A histidine on a strand of the target, a DUF1652 domain-containing protein from Pseudomonas, was the landmark of this site, touched by both CDR1 and CDR2 of the starting nanobody. All structures and binding changes here were computed, not measured in the lab.

Target sequence: MDMLIKQLKTVTAGRYHIVTETSPEGLQVDCLDLQCNLVATRRLTAAQLQNKILMTAVYADLKGTLGY

Starting nanobody (VHH): ELQLVESGGGLVQAGGSLTVSCAASGDVSNIILMGWSRQAPGKERELVAEILDDGSTYYADTVKGRFTISRDNAKNTLYLQMNSLKPEDTAMYYCAAIYYRYSRLVRHWGQGTQVTVSG

The predicted pose of the binder on its target:
Amino acid sequence: MDMLIKQLKTVTAGRYHIVTETSPEGLQVDCLDLQCNLVATRRLTAAQLQNKILMTAVYADLKGTLGY
Amino acid sequence: ELQLVESGGGLVQAGGSLTVSCAASGDVSNIILMGWSRQAPGKERELVAEILDDGSTYYADTVKGRFTISRDNAKNTLYLQMNSLKPEDTAMYYCAAIYYRYSRLVRHWGQGTQVTVSG
């Protein structure tokens, strides 16, 4: 997941800020525009984070949501 | 509770330089983004520059090449170096921080510092 977040930050640089909060419960990914308005959020459980196929799908979904 | 205190504003001649500062104190461990916005009389507040906790930066087109945002993490202080100042840069400059509180993103503003560019 950490590599997918880094890739998303690279792809969206200049248009969105990708920020995260990690907890024992899982991961929250928040996408902000440059004015810091929240435009997308995804919450993933610890179990979901272990599923590489699901994580690839979440990445693609989030990229598509942000217009990529 | 997070506190943001701006300083360093003042009167400067056109073409001059000025550095404004924003000292962060209190609950500073969760800050993910800090930035500067400005508001001129009769205008809406506009974004000037941002810096994320990973060091990446953003600048409004109107200040690119003239302004530099930076952060000293040891002092929890945000800086804006302003060069080649123009009268249109005259505004109240506000520091902002974005941080997580109870799994929600929160924005906190400082009180502002006045920058006046004459000439």

Numbering runs sequentially along each chain rather than by an antibody scheme. The histidine, target H17, hydrogen-bonded to binder E50 and lay against binder L33 and L52. CDR3 covered the strands carrying target V19, E21, D30 and L32, and reached the loop around target C36. Each mutant was compared with the baseline, meaning the best design up to that point.

## Mutant 1: E50->M and L105->K

Engineered into the baseline, E50->M and L105->K greatly loosened predicted binding. Methionine could not replace E50's hydrogen bond to target H17, and lysine put a charge where L105 had covered target V19, D30 and L32. Either could have hurt, but the mutant had no reliable pose to inspect.

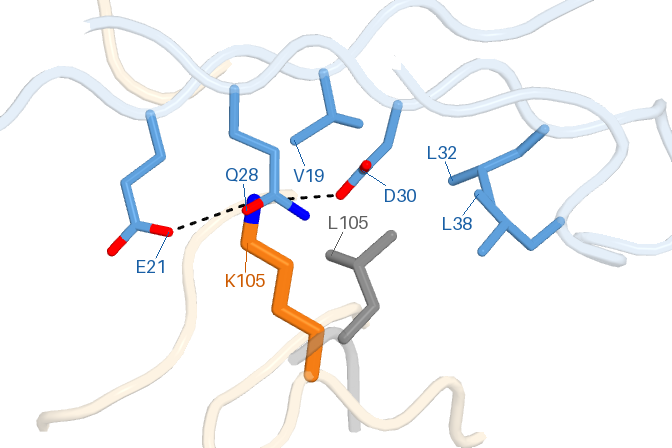
L105->K near target V19, D30 and L32, with the old side chain gray, the new one orange and target residues blue. In every panel, a dashed line is a polar contact in that particular model; the description keeps to bonds found in a majority of the models.

## Mutant 2: I32->M and Y100->H

The mutant with I32->M and Y100->H was likely to bind far less avidly than the baseline. Binder I32 had touched target V19, while Y100 had lain across target V19, T20 and E21 and hydrogen-bonded to target D30. Histidine may have been too short to do both jobs, though the pose was uncertain and the methionine could share the blame.

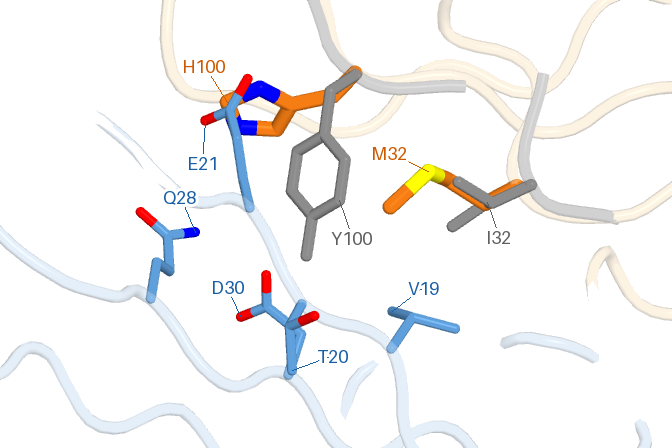
Y100->H and I32->M, overlaid on the baseline pose, near target V19, T20, E21 and D30.

## Mutant 3: I98->W and Y100->N

With I98->W and Y100->N, the binder was expected to bind much less tightly. No dependable pose emerged. Tryptophan may have crowded target C36, where I98 had rested, and asparagine lacked both the tyrosine's ring and its reach toward target D30.

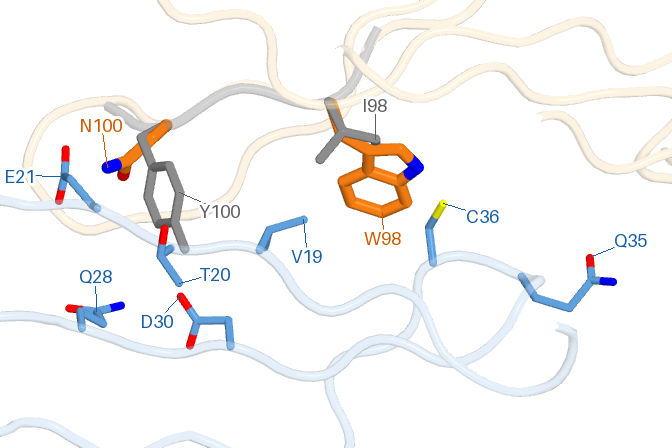
Y100->N and I98->W, overlaid on the baseline pose, near target V19, D30 and C36.

## Mutant 4: S103->D and L105->I

Together, S103->D and L105->I sharply weakened modelled binding. S103 had hydrogen-bonded to target E21, so aspartate plausibly set two negative charges side by side. Isoleucine branches closer to the backbone than leucine and may have fitted poorly against target V19 and L32. Neither idea could be checked against a trustworthy pose.

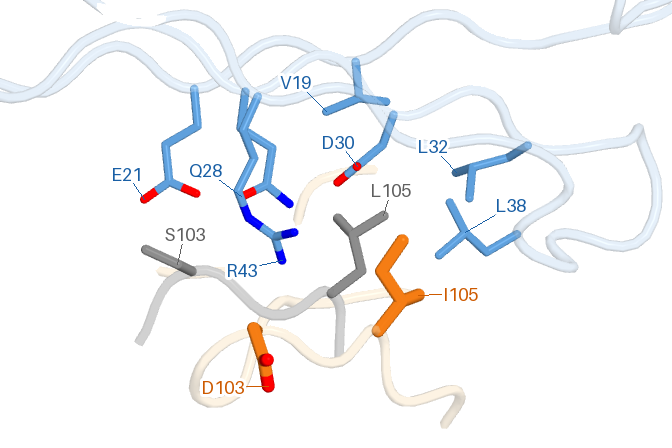
L105->I and S103->D near target V19, E21, Q28 and L32.

## Mutant 5: S103->L and R107->P

The S103->L, R107->P mutant was predicted to bind far less avidly. Its placement was unresolved, but leucine could not keep the serine's hydrogen bond to target E21. Nor could proline replace R107's hydrogen bonds to the backbone of target Q35 and C36, and it may also have distorted CDR3.

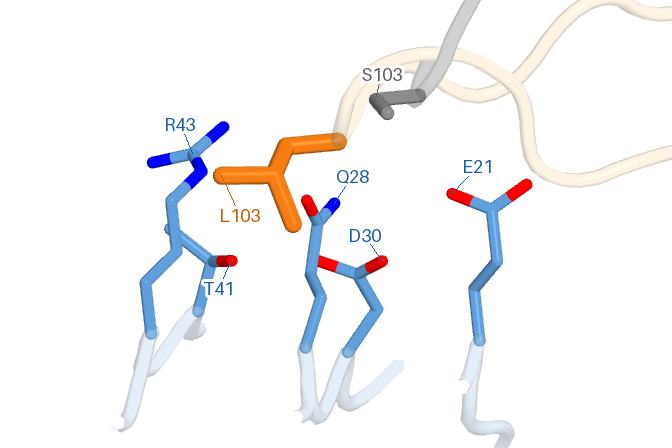
S103->L, overlaid on the baseline pose, near target E21, Q28 and R43.

## Mutant 6: S103->G and L105->H

With S103->G and L105->H, much weaker binding was expected. Glycine removed the hydroxyl that had met target E21, and histidine put a polar ring where leucine had covered the hydrophobic target V19 and L32. No clear pose formed, and this pair alone could not separate the two effects.

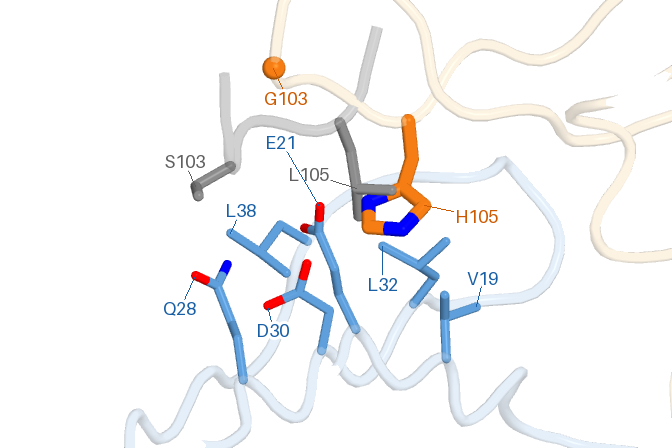
L105->H and S103->G near target V19, E21, Q28 and L32.

## Mutant 7: N30->K and Y99->R

Built into the baseline, N30->K and Y99->R tightened predicted binding. Neither original residue had made a lasting target contact. In CDR1, the new K30 formed a salt bridge with target E21, while R99 in CDR3 still held nothing steadily and binder L105 lost touch with target V19. The salt bridge was the likeliest explanation, although the arginine could have helped indirectly. Both edits were carried forward.

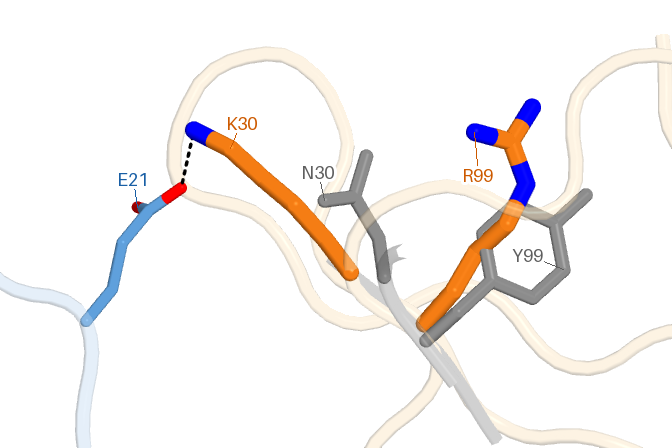
N30->K and Y99->R, shown with target E21.

## Mutant 8: I98->Y and L105->P

The mutant carrying I98->Y and L105->P was likely to bind far less avidly than the new baseline. It could not be placed with confidence. Tyrosine may have been too bulky beside target C36, while proline probably gave up L105's contact with target D30 and L32 and constrained the CDR3 backbone.

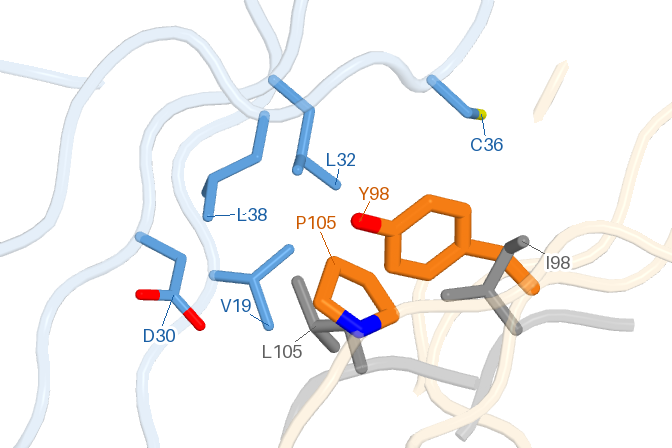
L105->P and I98->Y near target D30, L32 and C36.

## Mutant 9: I32->V and S103->G

With I32->V and S103->G, the binder was expected to bind more tightly. The smaller V32 still touched target V19, and G103 kept the backbone hydrogen bond to target Q28, by then the serine's only steady contact. Binder Y100 gained a hydrogen bond to the backbone of target V19, and binder L105 regained contact with that valine. Trimming one or both side chains may have let CDR3 settle closer. Both edits joined the baseline.

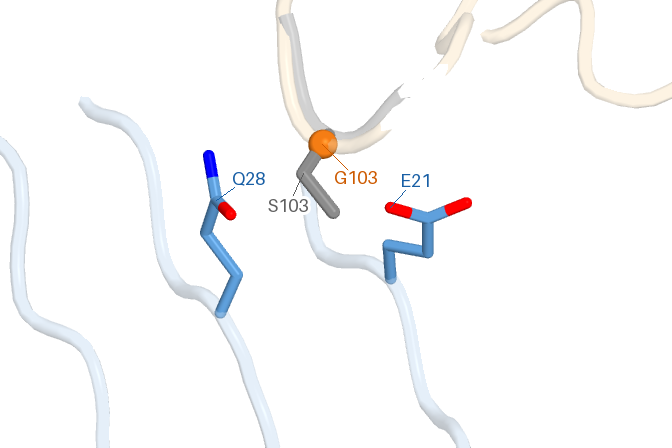
S103->G near target E21 and Q28.

## Mutant 10: E50->S and Y100->N

Introducing E50->S and Y100->N greatly loosened computed binding. E50 had both leaned on target H17 and hydrogen-bonded to it, and Y100 had linked the backbone of target V19 to target D30. The shorter replacements probably could not span those gaps, though there was no credible pose to confirm it.

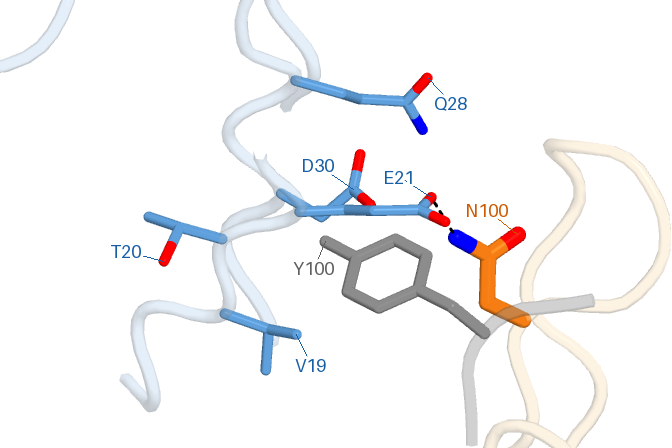
Y100->N near target V19, T20, E21 and D30.

## Mutant 11: L33->E and R107->L

The L33->E, R107->L mutant was predicted to bind far less avidly. Glutamate would have partly buried a charge where L33 had nestled against target H17 and C36, and leucine offered no side-chain donors for the backbone of target Q35 and C36. With the pose uncertain, both remained suspects.

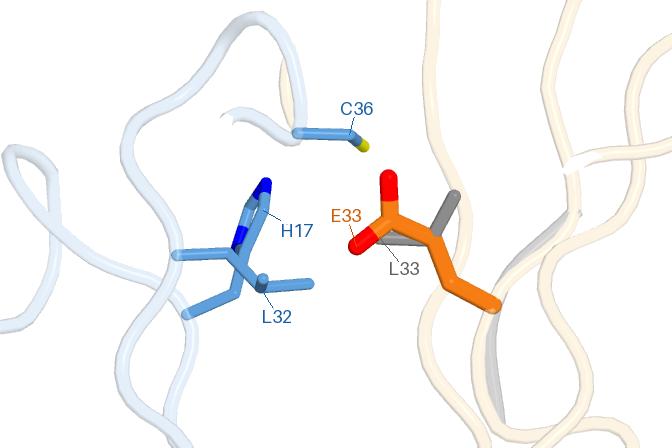
L33->E, overlaid on the baseline pose, near target H17, L32 and C36.

## Mutant 12: V32->I and G103->F

With V32->I and G103->F, the binder was expected to bind less tightly. Isoleucine touched target V19 as valine had. F103 kept the backbone hydrogen bond to target Q28, added one to target E21, and spread over target E21, S23, Q28 and R43. These added contacts did not explain the loss, though covering polar groups with a nonpolar ring may have carried a cost.

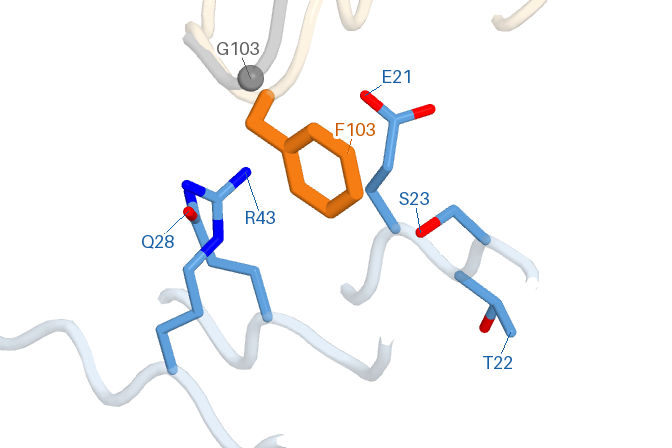
G103->F near target E21, S23, Q28 and R43.

## Mutant 13: I98->Y and L105->P

Tried on the updated baseline, I98->Y and L105->P again severely weakened predicted binding. This time L105 had been touching target V19 as well as target D30 and L32, with I98 still against target C36. No reliable pose resulted, so the smaller residues at binder positions 32 and 103 had evidently not rescued this pair.

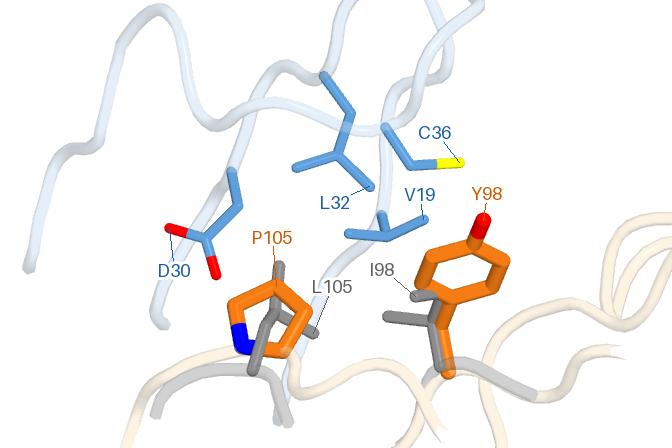
L105->P and I98->Y near target V19, D30, L32 and C36.

## Mutant 14: G103->S and R107->L

The mutant with G103->S and R107->L was likely to bind far less avidly. Serine preserved the backbone hydrogen bond to target Q28, but L107 made no lasting contact where arginine had held the backbone of target Q35 and C36. Since earlier baselines had carried S103, the lost arginine was the more plausible cause, although that edit was never tested alone.

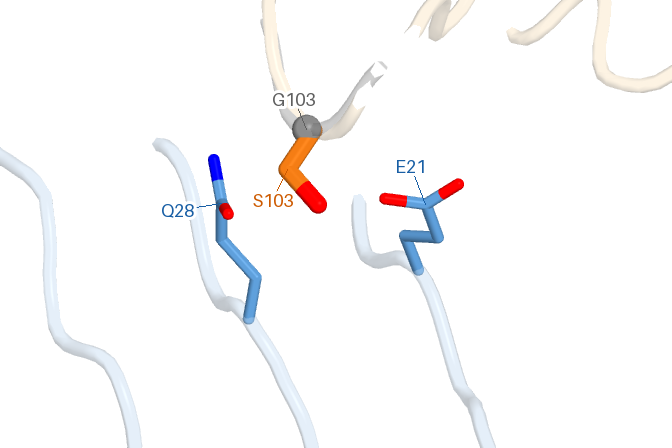
G103->S near target E21 and Q28.

## Mutant 15: E50->K and Y58->I

With E50->K and Y58->I in CDR2, weaker binding was expected. K50 still hydrogen-bonded to target H17 and also reached the backbone of target L34, but lacked the glutamate's close fit against the histidine. I58 only grazed target H17, whereas tyrosine had rested on target L34. Binder L33 also lost contact with target H17, and a baseline salt bridge between binder D54 and target K9 disappeared, suggesting that this side of the interface had shifted.

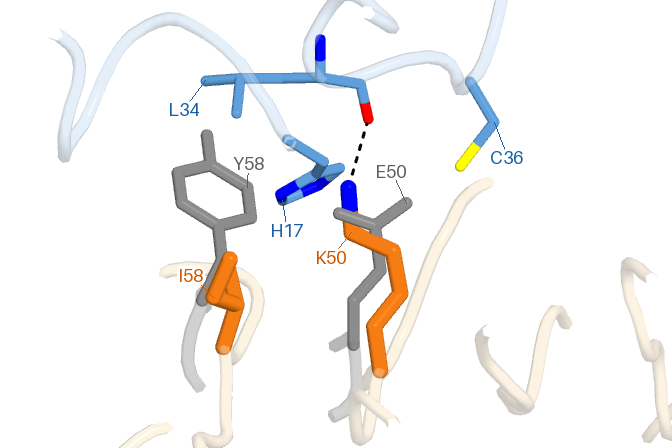
E50->K and Y58->I near target H17, L34 and C36.

## Mutant 16: G103->S and L105->K

Added to the baseline, G103->S and L105->K greatly loosened modelled binding. Lysine might in principle have paired with target D30, but the leucine had also covered target V19 and L32, where a charge would be poorly accommodated. That reading matched mutant 1, though this pose was also unreliable.

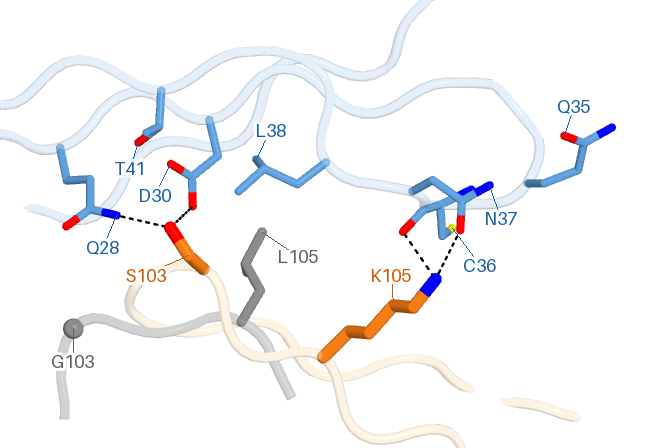
L105->K and G103->S, shown with target Q28, D30, C36 and L38.

## Mutant 17: K30->S and L105->I

The K30->S, L105->I mutant was predicted to bind far less avidly. Serine could not form the salt bridge to target E21, and isoleucine changed the shape presented to target V19, D30 and L32. No convincing pose emerged. The starting design had found one without that salt bridge, which hinted that even this conservative leucine edit mattered.

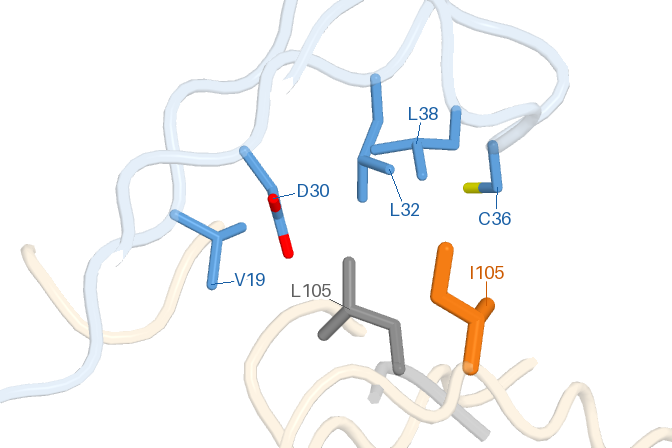
L105->I near target V19, D30 and L32.

## Mutant 18: L33->Q and G103->T

With L33->Q and G103->T, the binder was expected to bind much less tightly. Glutamine put a polar amide where leucine had met target H17 and C36, and branched threonine may have strained the backbone that bonded to target Q28. The pose was too uncertain to favor either explanation.

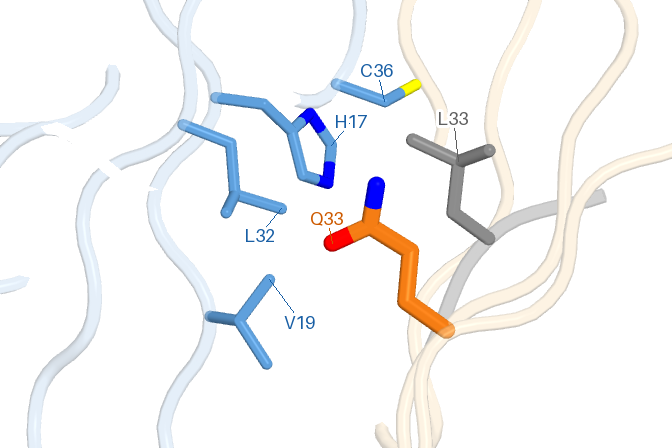
L33->Q near target H17, V19, L32 and C36.

## What the predictions favored

Mutant 9 ranked best overall, carrying N30->K, I32->V, Y99->R and S103->G. Its predicted binding was far better than that of the start, with moderate confidence in the modelled interface.

Final sequence: ELQLVESGGGLVQAGGSLTVSCAASGDVSKIVLMGWSRQAPGKERELVAEILDDGSTYYADTVKGRFTISRDNAKNTLYLQMNSLKPEDTAMYYCAAIRYRYGRLVRHWGQGTQVTVSG

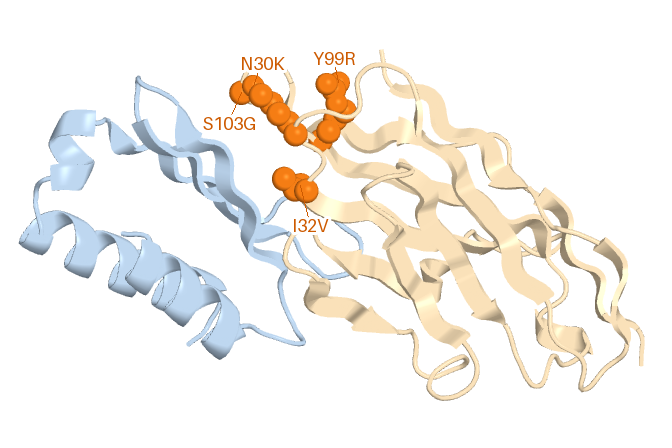
The whole final complex, with the target pale blue, the binder pale orange and side chains that differ from the start as orange spheres.

Because the edits came in pairs, preferences at single positions remained inferences. In CDR3, the predictions favored a tyrosine at 100, lying along the target strand and hydrogen-bonding to target V19 and D30, and a leucine at 105 over target V19 and L32. They also favored a compact hydrophobic I98 beside target C36, an arginine at 107 to hold the backbone of that loop, and a glycine at 103, whose backbone sufficed to engage target Q28.

Around target H17, the preferred binder had a hydrophobic L33 and a hydrogen-bonding E50, with its aromatic Y58 on target L34. In CDR1, a positive K30 suited target E21 and a small hydrophobic V32 suited target V19. Binder L47, L52 and D54 contacted target Q35, H17 and K9, respectively, but were never varied.

The predictions argued against pairs of edits that replaced binder Y100, L105 or R107, even with isoleucine at 105. They also disfavored pairs that made binder position 33 polar, replaced E50, or added bulk at 98 or 103, even when that bulk brought more contacts.